# Minibinder variants against an Actinobaculum BD-FAE-like protein

The target is a BD-FAE-like domain-containing protein from Actinobaculum.

Target sequence: MQTEEVKVAGIFDGIQGADIRPQELTRRKVISFGRMTYRQTHDTHWPRELHMEILTPDEVGPHPALLFFTGGSFVRAHTGNFQQLRTAFAQAGFVVASVEYSTIPHRFPAQIEDAKAAIAYLRTHARDFGVDPERISVLGDSAGGFIAQMLAVTSGTSTFLPDAVDPSQCEIAAAVSLYGVSYFLHPDADPANISSAAQGTDDNLVSLALAVVRGVEDPLPFAQALPAARQAAPISHIRADQPPLFLLHGGADDLVPIRLSIDMFEACQSIGAEVSLRIIPEAGHGDAYWYQPEVIDEIIAWVCQKLGYDPTFVPGRPVIS

Starting binder: MTERELLRLPQLAVALGYEGPNEDYASELIELVKSAPDEDKEDIMTAVRQFVNDKEFWERVEE

Computed backbone of the complex, before any changes:
């Protein structure tokens, strides 16, 4: 049988002009499990079906998982966003779920309930997806960063829990927030000062507070929405024993001020929570700086460290395709 | 739509609902809704209807 292998290798000799060269396997093949329904809600007014799109390494698991929550100003949640980051995580050995979640006109806490339902779905079906249920992490950018922070600070609790889901099913091991919203209104904000700011449309956070958390006491005034806006602030829910949180923000961000991530970082530090902050001074909101391989690799390395996961590719492991 | 354009939608819709009629805000919001990609348009219109239900506004959107 050794001679047959030598004969096959010799077949390439004499192919005129052929470029016969070995290729080293240095990265995982990534495949898709496709699009899954993780939640159906039967609201009397706005019934909805929510999906996730799953990328997986073409290797037999178990793998760590990353749920990605895209930005979109709470208006849309396209699962195809941030393809460079999602692909890089899958190449690093993660099952990556890009999660659709409820947007305006659905109000807070619908986004968090959906996100927790997505975590519970992935954990419940961990064997089907080749996921290690103890190594589930979350990442989000912009509005998705708000979701990622909220998932961290409420991990394993009944806060904003969807019906029929056990709090332990929604636990996460690490969270990453890219230029995310740590509060719409600072918890210490004076209600008297806030109502005049809403009239100008100049304050992105005030407008989002009205759009996302409006109306437990509709129609107005804005001050009556303030208790709900405080509940919608991840910074209001921080805990010393929360999972590790990585905050990243740009110094030139004119849509979500970097102050939000700085305030969240300092608040988490003050109570001894595990938190990290990366600032890119020249970066704006969701611009090309966040798509650089070095930045993405830094995020992957941080998550891998927090999960105790070695992302090293070992060629020749069993495949699933 | 860019993130800035997406953020502008709730800003204008809230302003119209809170501050009352404003032709400049209404015109800007109509243009953003009309210019939205087809894939986004239903979600955007649903979000805006939360804050604006004026018949003339929606007739202008449909023009």
């Amino acid at each position: 049988m050794q001679t047959e292998e030598v004969k096959v290798a010799g077949i390439f000799d004499g192919i005129q002009g052929a470029d016969i060269r070995p290729q080293e396997l240095t990265r995982r093949k990534v495949i898709s499990f496709g699009r899954m329904t993780y939640r159906q809600t039967h609201d009397t007014h706005w019934p909805r079906e929510l999906h996730m799109e799953i990328l997986t390494p073409d290797e037999v698991g178990p793998h760590p998982a990353l749920l990605f929550f895209t930005g979109g100003s709470f208006v849309r949640a396209h699962t195809g966003n941030f393809q460079q980051l999602r692909t890089a995580f899958a190449q690093a050995g993660f099952v990556v779920a890009s999660v659709e979640y409820s947007t305006i006109p659905h109000r807070f806490p619908a986004q968090i309930e959906d996100a927790k339902a997505a975590i519970a779905y992935l954990r419940t079906h961990a064997r089907d997806f080749g996921v290690d249920p103890e190594r589930i992490s979350v990442l989000g950018d912009s509005a998705g960063g708000f979701i990622a922070q909220m998932l961290a600070v409420t991990s394993g609790t009944s806060t904003f829990l969807p019906d029929a889901v056990d709090p332990s099913q929604c636990e996460i091991a690490a969270a990453v927030s890219l230029y995310g919203v740590s509060y719409f209104l600072h918890p210490d904000a004076d209600p008297a000062n806030i109502s005049s700011a809403a009239q100008g449309t100049d304050d992105n956070l005030v407008s989002l507070a009205l759009a996302v958390v409006r109306g437990v006491e509709d129609p107005l005034p804005f001050a009556q929405a303030l208790p709900a806006a405080r509940q919608a602030a991840p910074i209001s829910h921080i805990r010393a024993d929360q999972p590790p949180l990585f905050l990243l923000h740009g110094g030139a961000d004119d849509l979500v001020p970097i102050r939000l991530s700085i305030d969240m970082f300092e608040a988490c530090q003050s109570i001894g929570a595990e938190v990290s902050l990366r600032i890119i001074p020249e970066a704006g909101h969701g611009d090309a700086y966040w798509y650089q391989p070095e930045v993405i690799d830094e995020i992957i390395a941080w998550v891998c460290q927090k999960l105790g996961y070695d992302p090293t590719f070992v060629p020749g492991r069993p495949v699933i395709s | 739509m860019t993130e800035r354009e997406l953020l502008r939608l709730p800003q204008l819709a809230v302003a119209l609902g809170y501050e009352g009629p404003n032709e400049d805000y209404a015109s800007e919001l109509i243009e953003l809704v009309k210019s939205a990609p087809d894939e986004d348009k239903e979600d955007i219109m649903t979000a805006v209807r939360q804050f604006v239900n004026d018949k003339e506004f929606w007739e202008r959107v449909e023009e």

All structures here, and all gains, losses and neutral effects, are computed estimates rather than measurements.

## E39R

What does reversing a charge in the binder's third helix do? E39R is predicted to improve binding and becomes the current lead. Glutamate grazes the target's R76, while arginine grazes its H78, which explains little. Elsewhere, binder Y18 gains packing against target V216 and F222, and binder R8 hydrogen-bonds to the target's A198 backbone, though binder L7 and E19 give up contacts.

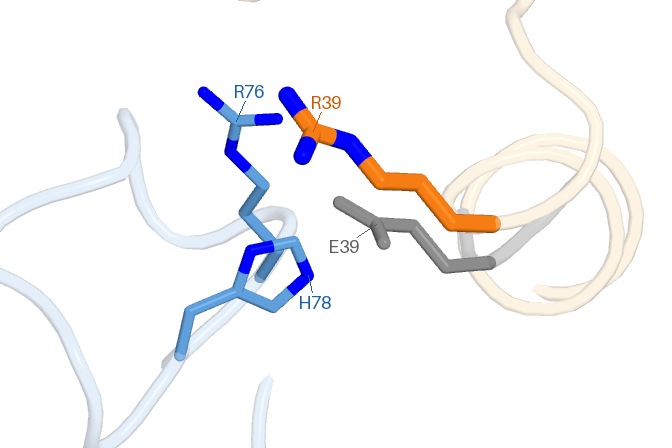
E39R beside target R76 and H78, with the old side chain gray, the new one orange and target residues blue. Only one of the repeated predictions is pictured each time, with dashes for its possible hydrogen bonds; a bond that most other predictions lack is treated as absent in the text.

## Q50A

Does helix 3 need its glutamine at position 50? The predicted effect of Q50A is neutral, so the current lead stays. Both side chains rest on target P105, suggesting that a methyl group suffices for this contact. Binder R8 and Y18 lose hydrogen bonds to the target's backbone at no evident net cost.

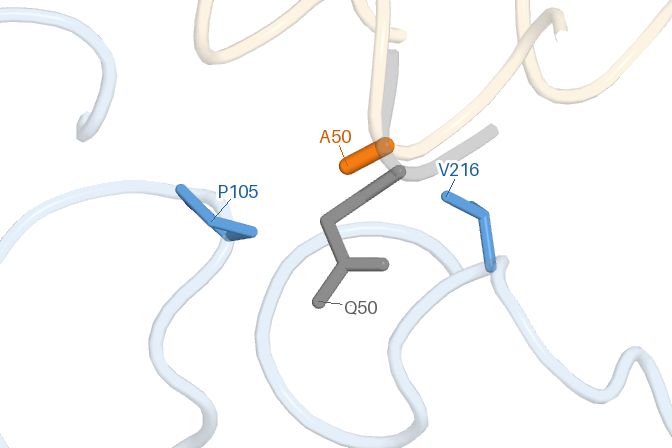
Q50A with target P105 and V216.

## D40I

Can isoleucine replace an aspartate in helix 3? D40I scores far below the current lead and is dropped. Aspartate forms a salt bridge with target R76, which a hydrocarbon side chain cannot do. Losing that pairing is the likely cause, although the variant cannot be placed reliably on the target, so its contacts are unknown.

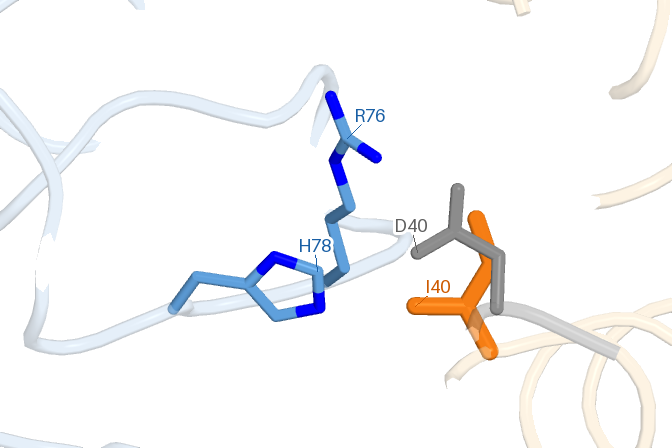
D40I laid onto the earlier design's pose, near target R76 and H78.

## Q11Y/Y18F/F51M

What happens when Q11Y and Y18F in helix 1 join F51M in helix 3? The predicted effect is negative, and none is kept.

Binder Y18 nestles among target L210, V216, P219, L220, F222 and A225 and hydrogen-bonds to the G215 backbone. Phenylalanine, lacking the hydroxyl, only brushes target R214 and L220. Binder Y11 packs against target D203 and S207 but loses glutamine's hydrogen bond to N204, while binder M51 gives up target A211. The loosened tyrosine site is a plausible cause, but is not isolated.

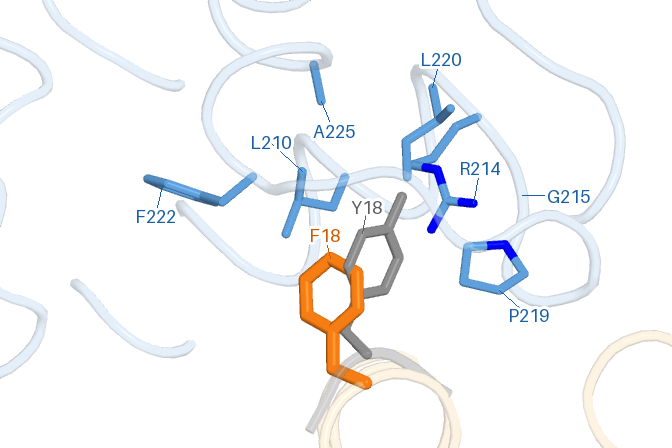
Y18F among target L210, R214, G215, P219, L220, F222 and A225.

## Q11V/Y18V/D43T

How do two valines in helix 1 and a threonine in helix 3 fare? Q11V/Y18V/D43T is predicted to impair binding, so the current lead stands. Binder V18 meets target R214 and P219 but lacks tyrosine's broad packing and hydrogen bond. Binder V11 lies against target S207 and L208 without bonding to N204, and binder T43 loses aspartate's faint contacts. Any of these could contribute.

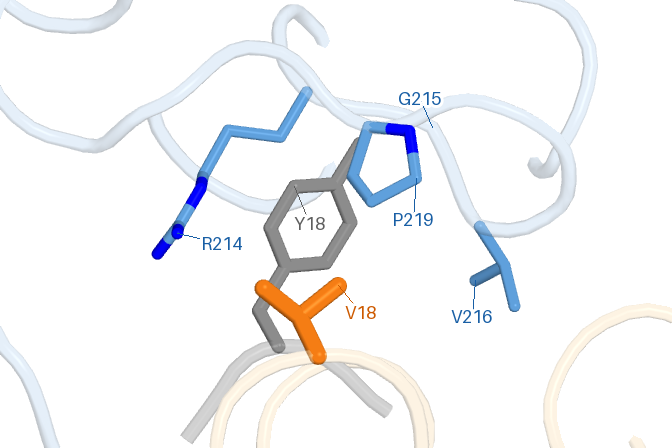
Y18V with target R214, G215, V216 and P219, the old binder laid onto the new pose.

## R8V/Y18F/F51L

What about R8V and Y18F in helix 1 with F51L in helix 3? The predicted effect is strongly negative, and the set is discarded. In the current lead, R8 and Y18 hydrogen-bond to the target's backbone at A198 and G215, and binder F51 sits against target I104, A211 and V216. Valine and phenylalanine side chains cannot make those bonds, but with no trustworthy model of the complex, the cause stays uncertain.

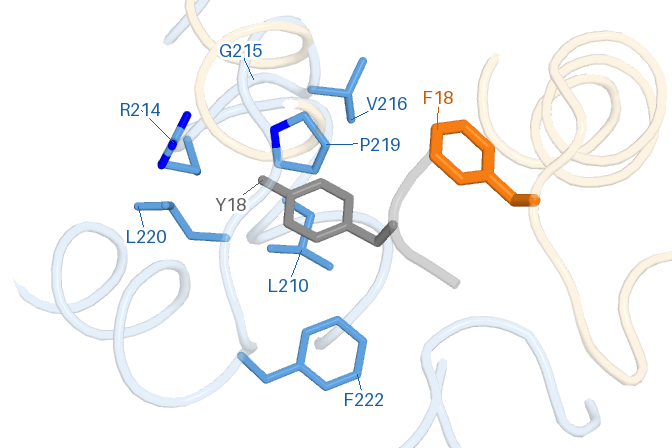
Y18F laid onto the earlier design's pose, amid target residues including L210, G215, V216 and F222.

## I44V

Does trimming one carbon from a helix 3 side chain matter? I44V scores above the current lead and replaces it. Either residue only skims target V75, and binder E19 loses its hold on target S196. The contacts do not explain the gain.

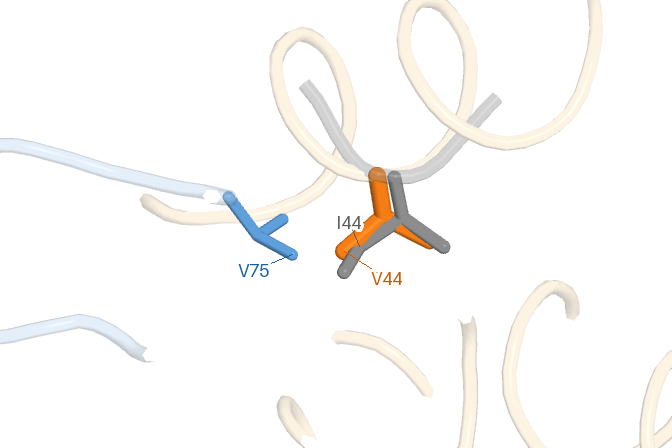
I44V next to target V75.

## Q50A with V44 in place

How does Q50A behave in this background? Predicted binding is essentially unchanged, and glutamine stays. Alanine again preserves the contact with target P105. Binder R8, Q11 and Y25 now reach target T201, while binder Y18 loses touch with target F222.

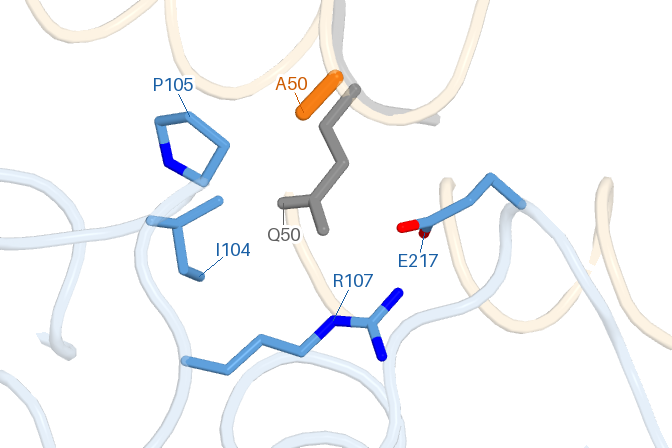
Q50A with target I104, P105, R107 and E217.

## P10V/F51V

What if valine replaces both a proline in helix 1 and a phenylalanine in helix 3? P10V/F51V has a positive predicted effect, and both mutations carry forward.

Binder P10 lightly touches target V75, S207, L208 and A211, whereas valine settles against S207. Removing proline also restores a backbone NH, which may steady the helix. At binder position 51, the smaller residue keeps target V216 but lets go of I104 and A211. Neither mutation can be credited alone.

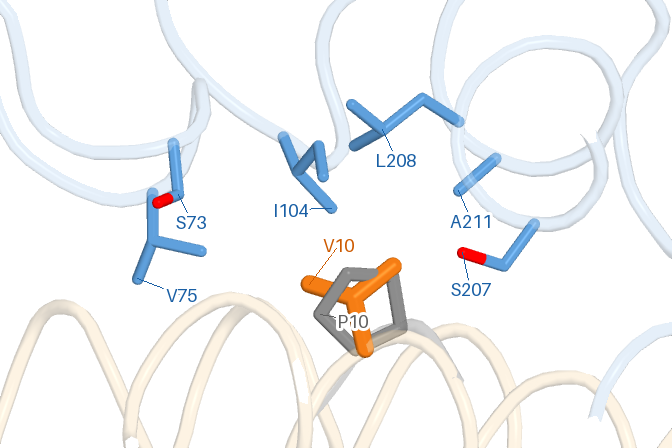
P10V among target S73, V75, I104, S207, L208 and A211.

## T46E

How does an extra acid in helix 3 fare? T46E scores level with the current lead and is not adopted. Threonine and glutamate both lean on target P105. Binder R39 gains a hydrogen bond to target H78, perhaps offset by like charges drawing close: binder R39 with target R76, and binder E3 with target D141.

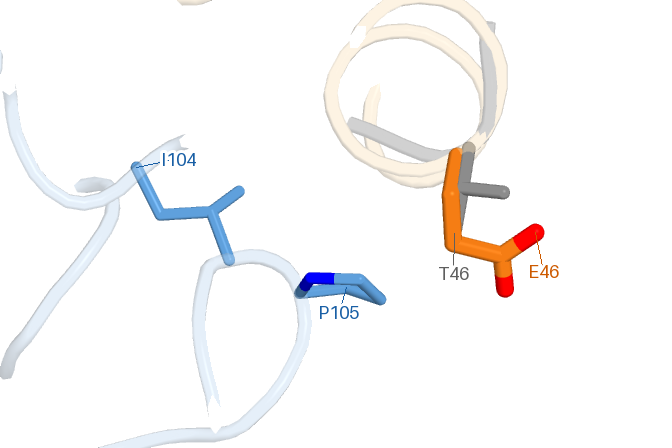
T46E beside target I104 and P105.

## Q11K

Can lysine stand in for glutamine in helix 1? Q11K is predicted to leave binding about the same, so Q11 remains. Lysine keeps the hydrogen bond to target N204 and the packing on S207, and adds a bond to the target's T201 backbone. Either long polar side chain seems to suit this polar patch, and extra bonds need not bring a gain.

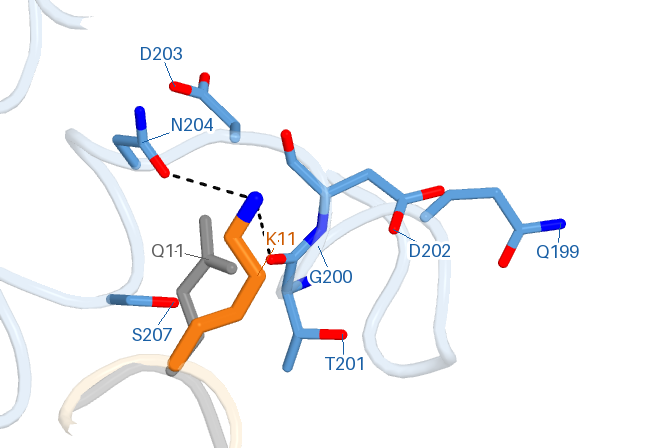
Q11K with target Q199 through N204 and S207.

## R39E

What comes of restoring the starting glutamate in helix 3? The predicted effect of R39E is neutral, and the current lead keeps arginine. Both residues lie against target H78, though the hydrogen bond to it from the binder's backbone disappears. Arginine's earlier advantage apparently depends on the surrounding sequence.

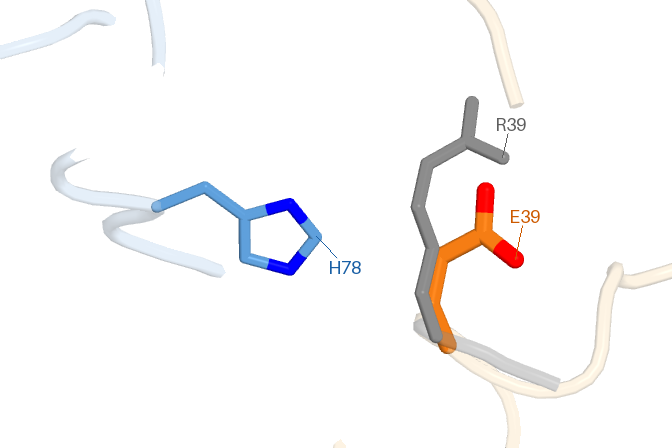
R39E beside target H78.

## L7M/T46E

What does L7M in helix 1 do alongside T46E? The pair scores about even with the current lead, which stays. Binder L7 touches target N204, L208 and L255, while the unbranched methionine keeps only L208. Binder E46 holds threonine's contact with target P105. The narrower packing at position 7 appears tolerable.

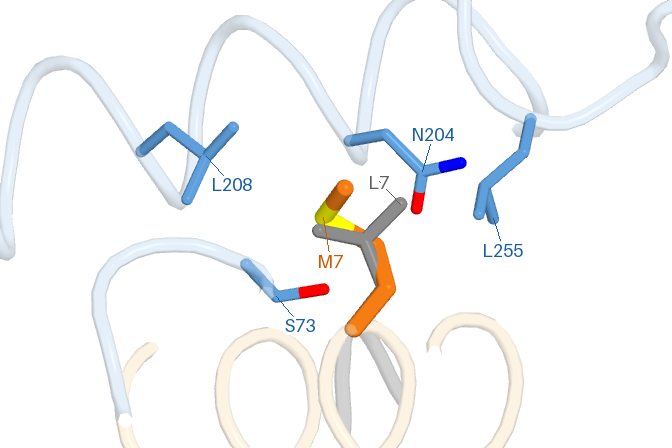
L7M with target S73, N204, L208 and L255.

## L7M/T46E/Q50A

And if Q50A joins that pair? L7M/T46E/Q50A is predicted to improve binding and becomes the current lead. Binder M7 again keeps only target L208, and binder A50 retains target P105. Binder E46 now packs against the target's W46 as well as P105.

Only Q50A separates this design from the previous one, yet it is neutral alone in earlier backgrounds, so the benefit seems to need the combination. Perhaps shortening residue 50 lets E46, one helical turn away, settle against the tryptophan.

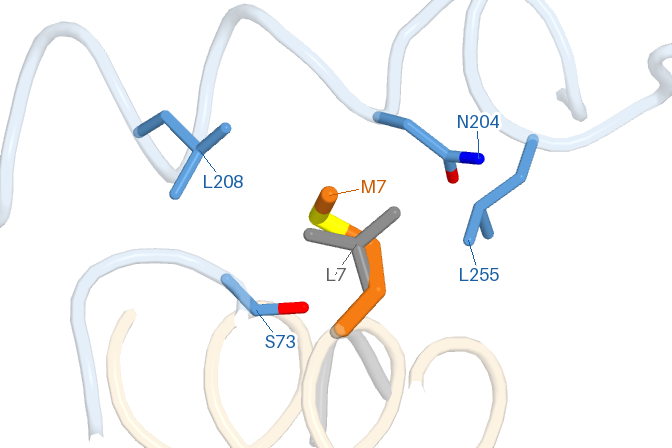
L7M in the triple mutant, with target S73, N204, L208 and L255.

## V10E

How does a charge fare at position 10 of helix 1? V10E is predicted to impair binding severely, so valine stays. Valine rests against target S207, whereas the glutamate variant yields no dependable placement. With target V75, L208 and A211 nearby, the likely problem is burying a charge in largely nonpolar surroundings.

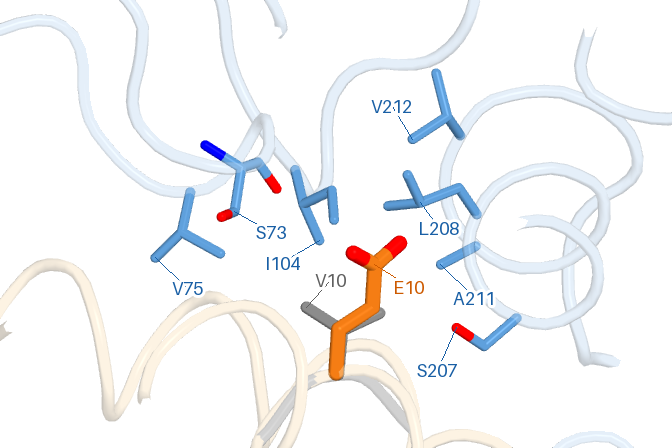
V10E laid onto the earlier design's pose, near target residues including V75, S207, L208 and A211.

## What this target wants from a binder

The best design overall carries L7M/P10V/E39R/I44V/T46E/Q50A/F51V. It scores far above the start, and its interface is predicted with confidence.

Final sequence: MTERELMRLVQLAVALGYEGPNEDYASELIELVKSAPDRDKEDVMEAVRAVVNDKEFWERVEE

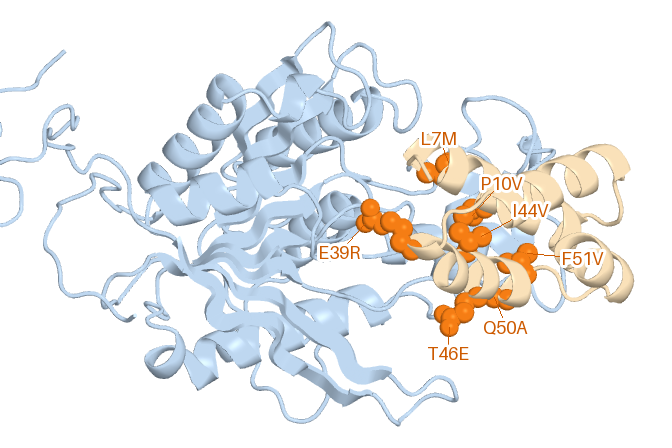
The final complex, with the target pale blue, the binder pale orange and side chains that differ from the start as orange spheres.

Along binder helix 1, the predictions favor nonpolar side chains at 7 and 10, against target L208 and S207, and accept glutamine or lysine at 11. They favor tyrosine at 18, whose ring packs among target L210, V216, P219 and F222 and whose hydroxyl can bond to nearby backbone, at L220 in the final model. Every design replacing it scores lower, though always with other mutations present.

Polar contacts flank this packing. Binder E3 hydrogen-bonds to target S73 and S142, binder R4 pairs with target D254, and binder R8 and E19 reach the target's S196–A198 loop. None of these is tested on its own.

On helix 3, the predictions favor aspartate at 40, opposite target R76, and valine at 44. Binder E46 and A50, beside target P105, are favored in combination with M7. Valine suffices at 51 alongside V10, and position 39 accepts either charge in the later background.

The clearest things to avoid are a hydrophobic replacement for binder D40, an acid at position 10, and sets of mutations that remove Y18.